# A nanobody against an integron-associated effector binding domain

The surface covered by the nanobody centred on a beta strand bearing tyrosines and an aspartate, flanked by a short helical stretch and acidic loops. It belonged to an integron-associated effector binding protein domain-containing protein from Bacillota. All complexes described here were modelled, and every binding outcome is a prediction drawn from those models.

Target sequence: MQTIIIVLDPGELVNPDLDLRYCVPDRIAELTNDSIRDNGYDYIDTEEHKPGPLMGIWLETEDAGENWPAVLNILQMEKFRGNDLSKSAKIYISDHEADDIENCVLVYPQ

Starting nanobody: QVQLQESGGGLVQPGGSLRLSCAASGTILSKRPMGWYRQAPGKERELVASISSIVVINYAESVEGRFTISRDNVKNTLYLQMNSLKPEDTAMYYCRDERYGSWGQGTQVTVSS

The predicted pose of the binder on its target:
């Protein structure tokens, strides 16, 4: 299985709702008929001089390179808890199971 | 193989306290986002508290200020300290590995006058 990680910065959201870690992957799985599935969440700490940790939403799929544009399209077409996530989200992918963004490639923003 | 086992539930009067434990084997809890959930009869499971791998802690609004999530890395055990218990806290309580979706078997908490 391959990895897609949506990284959200709560400080960039109009409504930093904890339910995002559940409703976002659930909706993506629904709209993609489970071709892109929920693979949990965690927080990501960076050593940059920016406030607060980031939220990572892990997704699993057979082909992350082919499927990540569908994830972006969903974030662009729908609001989640009042947020337009496409304005500030980052998307990372890997061709294997990856537990962190350091083993992934940033694909959005390009 | 990850196994999670809850304990510490029981019957308590309103205003009382309980401490729930979740013992883990086959994994290291300090490297896992973990959560406590509860399910009252006829209701959906709901998140009560969570602690991330980097110790970001969140609580449901209904329990904030009364419940405290913590973990003991030496004992590899997750805790939920529950104070000022109310009848509406009556539920089966579960711990969960939030990264990989593993659940414990649950421990019953009953708050009754």
């Amino acid at each position: 299985m391959q990895t897609i990680i949506i990284v959200l910065d709560p400080g960039e959201l109009v409504n930093p709702d904890l339910d995002l870690r559940y409703c976002v992957p659930d909706r993506i799985a629904e709209l993609t008929n489970d071709s892109i599935r929920d693979n949990g969440y965690d927080y990501i700490d960076t050593e940059e001089h920016k406030p607060g940790p980031l939220m990572g939403i892990w997704l699993e799929t057979e082909d992350a390179g082919e499927n990540w544009p569908a994830v972006l399209n969903i974030l662009q077409m729908e609001k989640f808890r009042g947020n337009d996530l496409s304005k500030s989200a980052k998307i990372y992918i890997s061709d294997h199971e990856a537990d962190d963004i350091e083993n992934c490639v940033l694909v959005y923003p390009q | 193989q990850v196994q999670l086992q809850e304990s510490g539930g029981g019957l308590v009067q309103p205003g009382g306290s309980l401490r729930l434990s979740c013992a883990a084997s086959g994994t290291i809890l300090s490297k896992r986002p973990m959560g406590w959930y509860r399910q009252a009869p006829g209701k959906e499971r709901e998140l009560v508290a969570s602690i991330s791998s980097i110790v970001v802690i969140n609580y449901a609004e209904s329990v904030e200020g009364r419940f405290t999530i913590s973990r003991d890395n030496v004992k590899n055990t997750l805790y939920l300290q529950m104070n000022s218990l109310k009848p509406e806290d009556t539920a089966m309580y579960y711990c969960r590995d939030e990264r990989y979706g593993s659940w414990g078997q649950g421990t019953q908490v009953t708050v009754s006058s």

Numbering runs sequentially along each chain rather than following an antibody scheme, and residues belong to the nanobody unless assigned to the target. Each candidate was made from, and compared with, the best design so far, called the template.

## The CDR3 and CDR2 contacts

The first candidate carried Arg99Lys in CDR3. Arg99 had hydrogen-bonded to the backbone of target Asn39, lain against target Trp58 and formed a salt bridge with target Asp99. The mutation was disfavored by the calculation, and no reliable pose emerged. Lysine keeps the charge, but in this setting it may have been unable to replace arginine's flat, hydrogen-bonding tip.

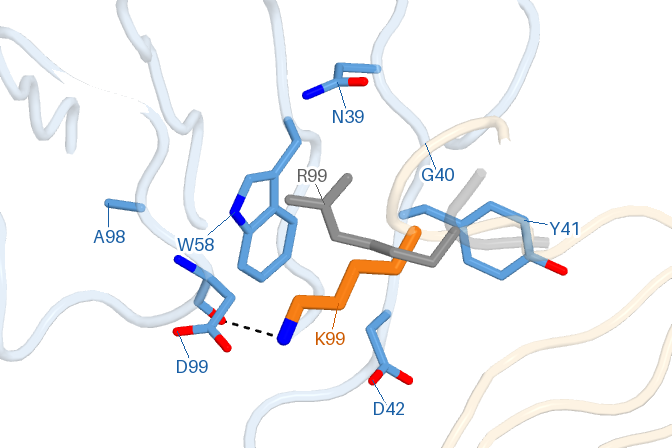
Arg99Lys near target Asn39, Trp58 and Asp99, with the old side chain gray, the new one orange and target residues blue. These views use one predicted model apiece and draw its polar contacts as dashes; some don't hold up in repeat predictions, and the text doesn't count them.

Ser53His altered a CDR2 residue whose backbone and side chain both hydrogen-bonded to target Asp42. Predicted affinity was lower, and the placement became uncertain. A ring probably fitted poorly where a small hydroxyl had met the carboxylate.

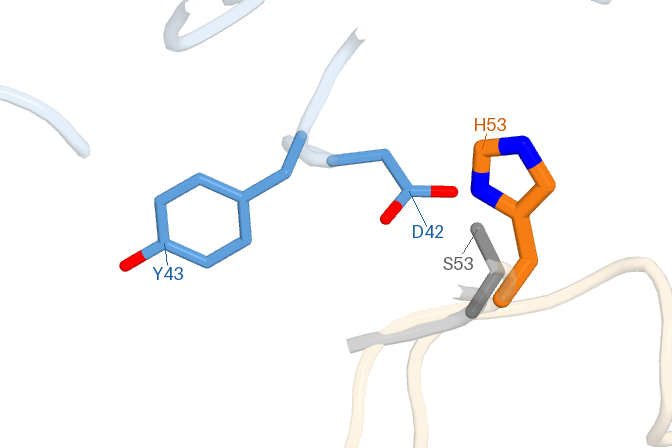
Ser53His beside target Asp42 and Tyr43.

Also in CDR2, Asn58Leu replaced an amide that touched target Leu18 and hydrogen-bonded to target Tyr43. This candidate scored below the template and had no dependable pose. Leucine is similar in size but cannot make that hydrogen bond, a possible cause.

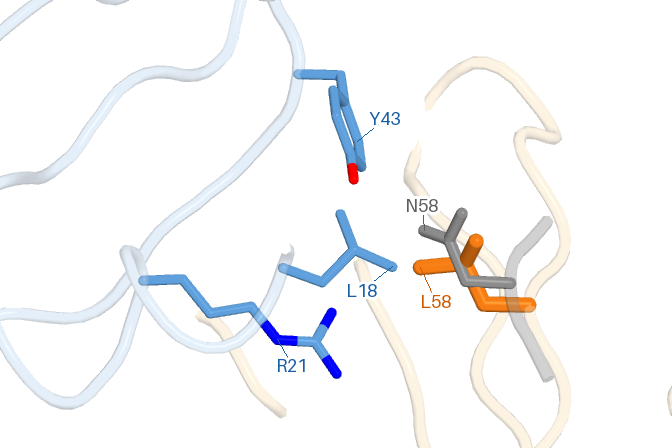
Asn58Leu near target Leu18, Arg21 and Tyr43.

Arg99Met exchanged the arginine spanning target Asn39, Trp58 and Asp99 for a long, neutral chain. It was predicted to be harmful, leaving the complex poorly defined. Methionine could suit a tryptophan, but offers no charge to an aspartate.

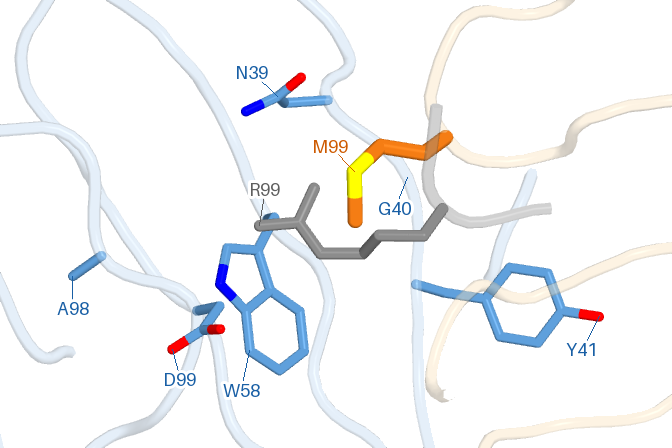
Arg99Met facing target Asn39, Trp58 and Asp99.

## The three loops along the target strand

Met34Asn, Ile54Glu and Arg99Lys came together. Met34 in CDR1 had no steady contact, Ile54 in CDR2 rested on target Tyr43, Ile44, Asp45 and Pro53, and Arg99 held its salt bridge. The calculation disfavored the set and gave no trustworthy pose. Arg99Lys had already scored lower alone, so little could be inferred about its companions.

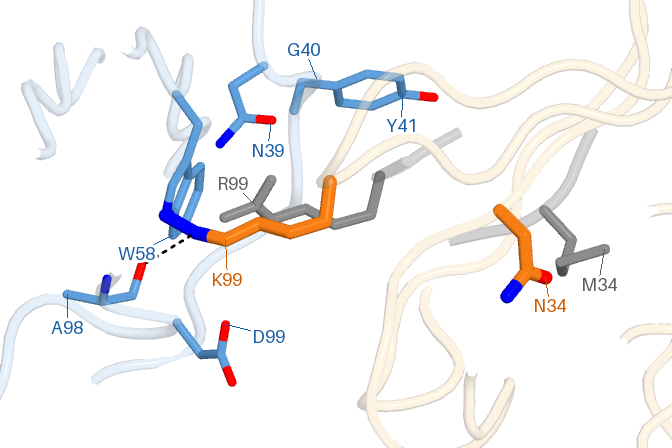
Arg99Lys and Met34Asn, with target Asn39, Tyr41, Trp58 and Asp99.

Ser50Thr, Asn58Gln and Arg99Ile changed residues that hydrogen-bonded to target Arg21, Tyr43 and Asn39, respectively. Predicted affinity fell, and the binder's position was unresolved. Losing the positive charge was a plausible cause, although the milder CDR2 changes might also have disturbed hydrogen-bond geometry.

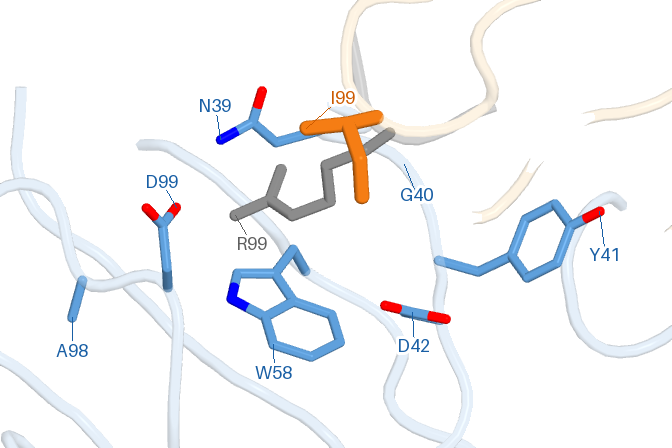
Arg99Ile, laid onto the template's pose, near target Asn39, Trp58 and Asp99.

Arg99Asp reversed the charge that paired with target Asp99. The candidate scored below the template, without a credible pose. A short carboxylate would probably be repelled by this acidic loop.

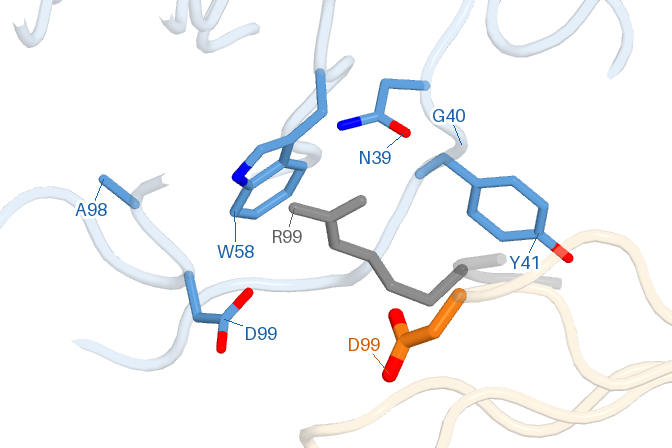
Arg99Asp, superimposed on the template's pose, with target Asn39, Trp58 and Asp99.

Ser50Gly, Ser53Leu and Tyr100Phe each removed a hydroxyl, from residues hydrogen-bonded to target Arg21, Asp42 and Asp99 in turn. Together they were predicted to be harmful, and the pose was indeterminate. The lost bonds or leucine's bulk could have been responsible.

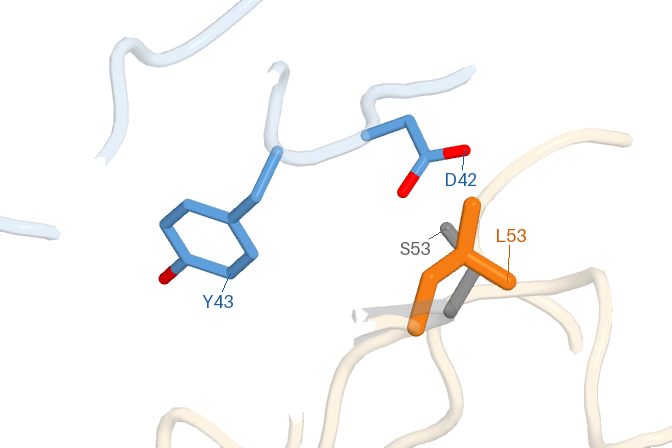
Ser53Leu next to target Asp42 and Tyr43.

Ser50Leu, Ser52Pro and Ile54Glu reworked CDR2, where Ser50 bonded to target Arg21, Ser52 touched target Tyr43 and Ile54 covered target Tyr43 through Asp45 and Pro53. The calculation disfavored this candidate and could not place it firmly. Proline may have distorted the loop, but no mutation was isolated.

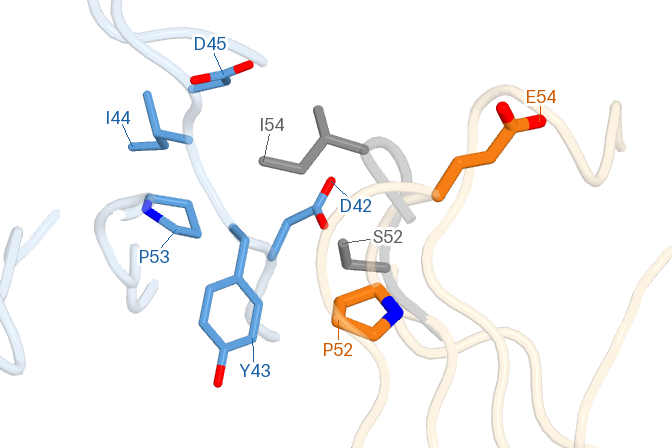
Ile54Glu and Ser52Pro, overlaid on the template's pose, along target Asp42 to Asp45 and Pro53.

Pro33Val, Arg99Lys and Tyr100Ser spanned CDR1 and CDR3. Pro33 had leaned on target Asp42, while Arg99 and Tyr100 both engaged target Asp99. Predicted affinity was much higher, and this candidate became the template.

Val33 made a backbone-to-backbone hydrogen bond with target Tyr41 and nestled against target Tyr41 and Tyr43. Lys99 hydrogen-bonded to target Asn39 and formed salt bridges with target Glu97 and Asp99, while Ser100 had no steady partner. In CDR1, Lys31 now reached target Asp99 and Arg32 bonded to target Asn39. Asn58 lost its contact with target Leu18, and Glu98 its hydrogen bond to target Tyr41. Unlike proline, valine has a backbone NH, which may have let CDR1 pair with the strand, though the credit belonged to the set. Lysine's effect at position 99 evidently depended on its surroundings.

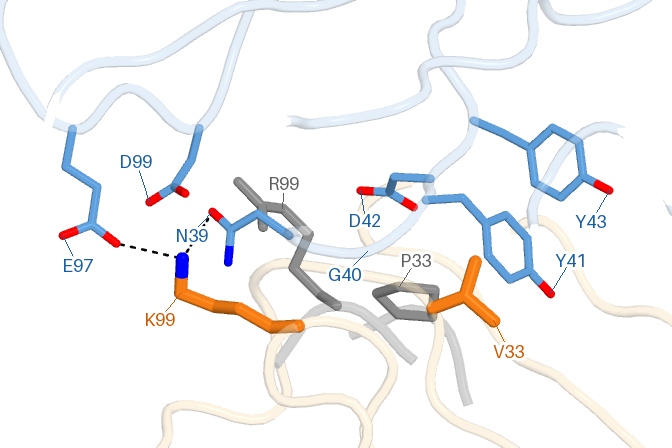
Arg99Lys and Pro33Val with target Asn39, Tyr41, Tyr43, Glu97 and Asp99.

## CDR1 and its neighbours

Lys31Pro, Ile54Leu and Asn58Tyr were applied to the new template. Lys31 had formed a salt bridge with target Asp99, Ile54 had covered target Tyr43 through Asp45, and Asn58 had only grazed target Tyr43. The candidate scored far below the template. Pro31 still touched target Asp99 but without a charge, Leu54 lost target Tyr43, and Tyr58 found no lasting partner. Arg32 and Lys99 also gave up hydrogen bonds to target Asn39, suggesting a wider disturbance.

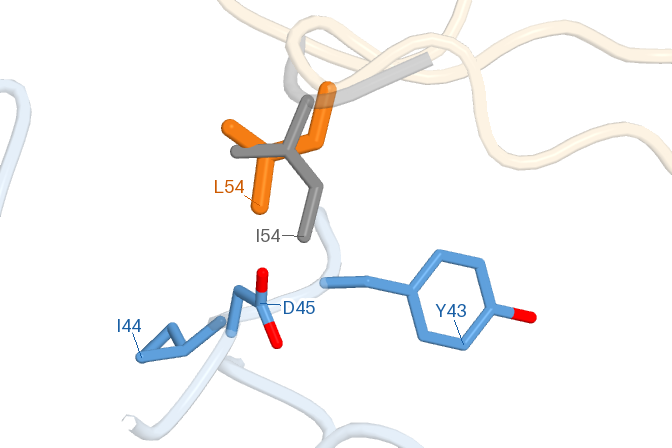
Ile54Leu against target Tyr43, Ile44 and Asp45.

Arg32Tyr, Arg96Thr and Glu98Asp came next. Arg32 had bonded to target Asn39, lain on target Gly40 and Trp58, and paired with target Asp99. In CDR3, Arg96 had brushed target Tyr22, while Glu98 hydrogen-bonded to that ring's hydroxyl and rested against target Tyr41. The set was strongly disfavored by the calculation, with no reliable pose. Losing Arg32's charge or shortening Glu98 could each have contributed.

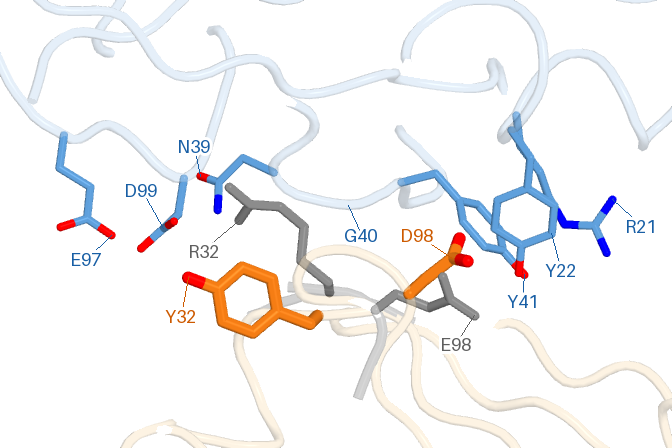
Arg32Tyr and Glu98Asp, laid onto the template's pose, near target Tyr22, Asn39, Tyr41 and Asp99.

Ile28Asn changed a CDR1 residue with no steady target contact. It was predicted to be harmless, scoring about level with the template, which was retained. Asn28 likewise stayed clear of the target, which probably explained the indifference.

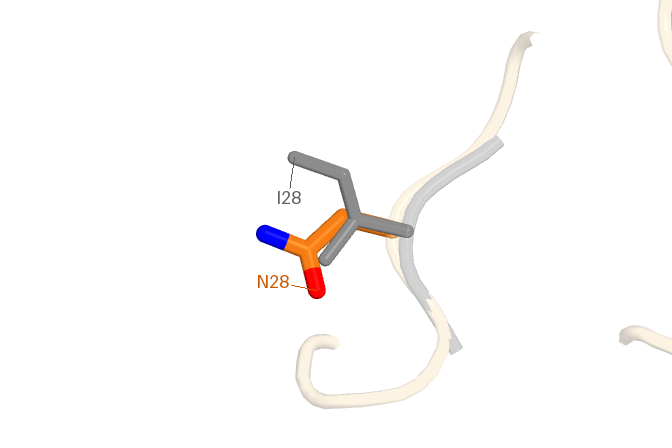
Ile28Asn, with no target residue close enough to be drawn.

Lys31Phe, Arg32Ile and Asn58Ser replaced both CDR1 partners of target Asp99 and the residue skimming target Tyr43. Predicted affinity was far lower, and the pose was uncertain. Hydrophobic side chains probably suited the acidic patch poorly, although the mutations were not separated.

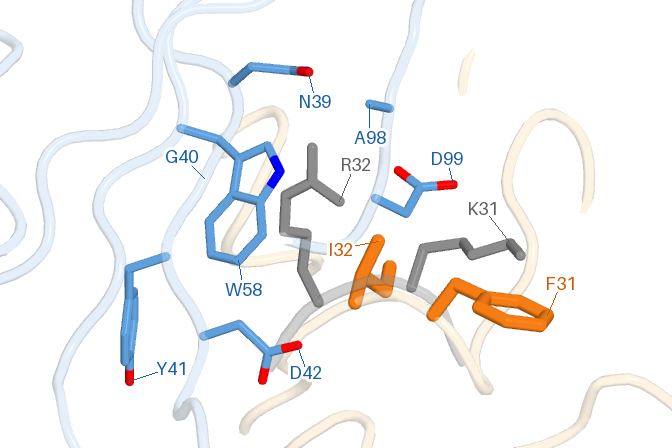
Lys31Phe and Arg32Ile, overlaid on the template's pose, near target Asn39, Trp58 and Asp99.

## The middle of the strand

Ser53Arg put a positive charge where serine hydrogen-bonded to target Asp42. The calculation strongly disfavored it and produced no dependable pose. Despite the complementary charge, arginine fared poorly, as histidine had, suggesting that this site needed a small side chain.

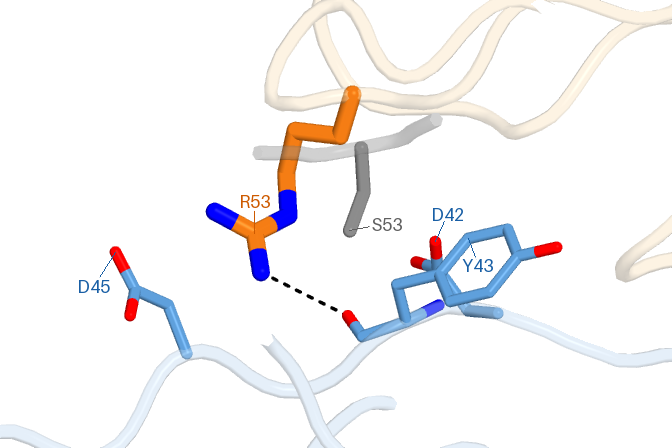
Ser53Arg near target Asp42, Tyr43 and Asp45.

Val33Pro restored the starting residue where valine paired with the backbone of target Tyr41 and touched target Tyr43. It was predicted to be very harmful, and the complex lost its definition. This single reversal showed that the template depended on Val33, plausibly through the backbone NH that proline lacks.

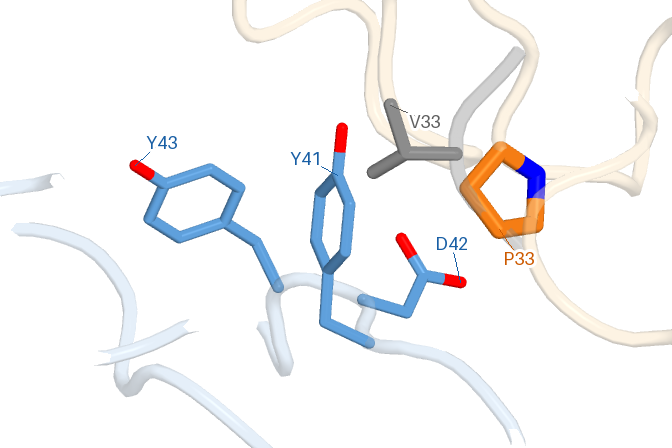
Val33Pro beside target Tyr41, Asp42 and Tyr43.

Val33Trp enlarged the same residue, lodged against target Tyr41 and Tyr43. The candidate scored far below the template and could not be placed with confidence. Tryptophan retains the NH, so its bulk was the likelier problem.

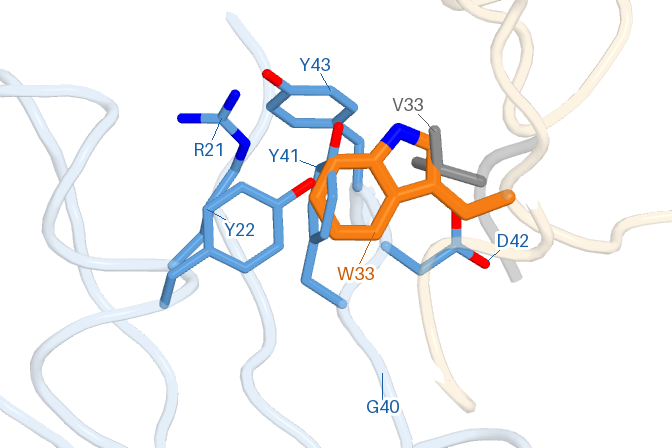
Val33Trp, superimposed on the template's pose, near target Tyr22, Tyr41 and Tyr43.

## The rim of the interface

Ile28Asn, Met34Asn and Ile54Glu were combined. Of the old residues, only Ile54 had steady contacts, with target Tyr43, Ile44 and Asp45. The set was favored by the calculation and became the template.

Neither asparagine engaged the target, and Glu54 only brushed target Asp45. Elsewhere, Arg32 shifted from target Gly40 to Tyr41, Val33 reached target Asp42, and framework Tyr37 gained a hydrogen bond to target Arg21. Ile28Asn had been neutral alone, pointing to the other mutations or to the combination, but the contacts did not clearly explain the gain. Met34Asn and Ile54Glu had both appeared in lower-scoring candidates built on the starting design, so context probably mattered.

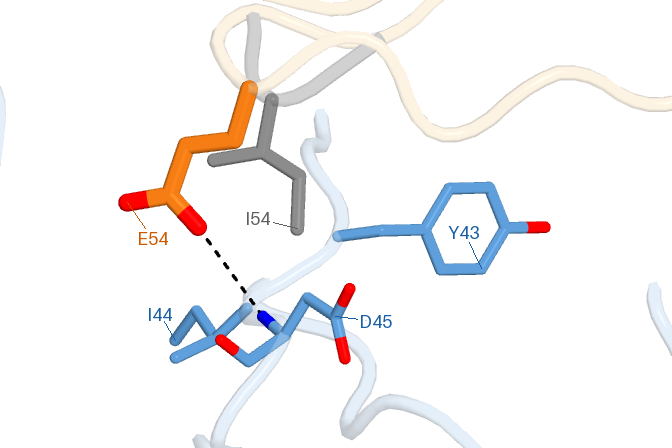
Ile54Glu near target Tyr43, Ile44 and Asp45.

Ser30Gly removed a CDR1 side chain that had no steady partner. It was predicted to be helpful and was carried forward. Gly30 made no lasting contact either, but Arg32 regained target Gly40. Glycine's backbone freedom may have helped the loop settle.

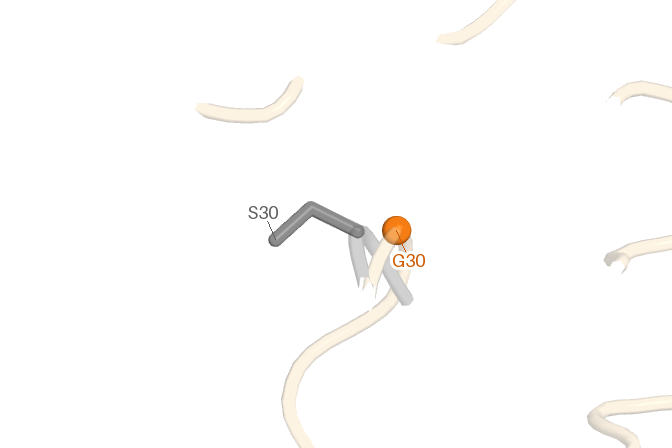
Ser30Gly, with no target residue near enough to be shown.

## The complete interface

The best design carried Ile28Asn, Ser30Gly, Pro33Val, Met34Asn, Ile54Glu, Arg99Lys and Tyr100Ser. Its predicted affinity was far higher than that of the starting nanobody, and its interface was modelled with confidence.

Final nanobody: QVQLQESGGGLVQPGGSLRLSCAASGTNLGKRVNGWYRQAPGKERELVASISSEVVINYAESVEGRFTISRDNVKNTLYLQMNSLKPEDTAMYYCRDEKSGSWGQGTQVTVSS

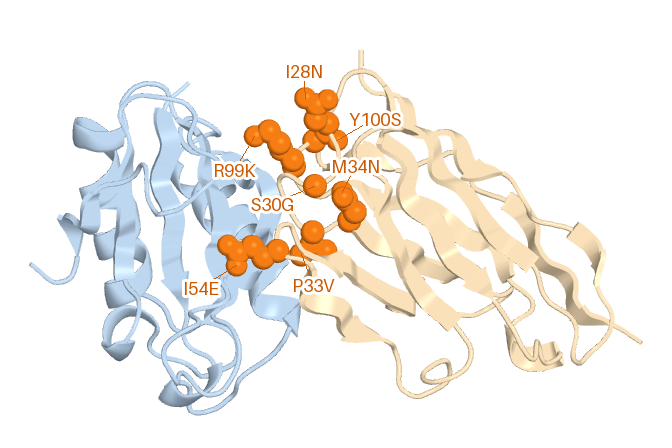
The final complex, with the target pale blue, the binder pale orange and side chains differing from the start as orange spheres.

Along the target strand, the predictions favored a compact residue with a free backbone NH at position 33, pairing with target Tyr41, and a small hydroxyl at position 53 for target Asp42. Ser52 and Val56 flanked target Tyr43, while Glu54 hydrogen-bonded to the backbone of target Asp45, so position 54 did not have to be hydrophobic.

Around target Asn39, Glu97 and Asp99, the calculation favored long, positive side chains, supplied by Lys31, Arg32 and Lys99. At the helix, polar residues met target Tyr22 through Tyr37, Arg96 and Glu98, with Tyr37 also bonding to target Arg21. The predictions argued against proline or great bulk at position 33, large side chains at position 53, and stripping positive charge from the residues facing the acidic loop.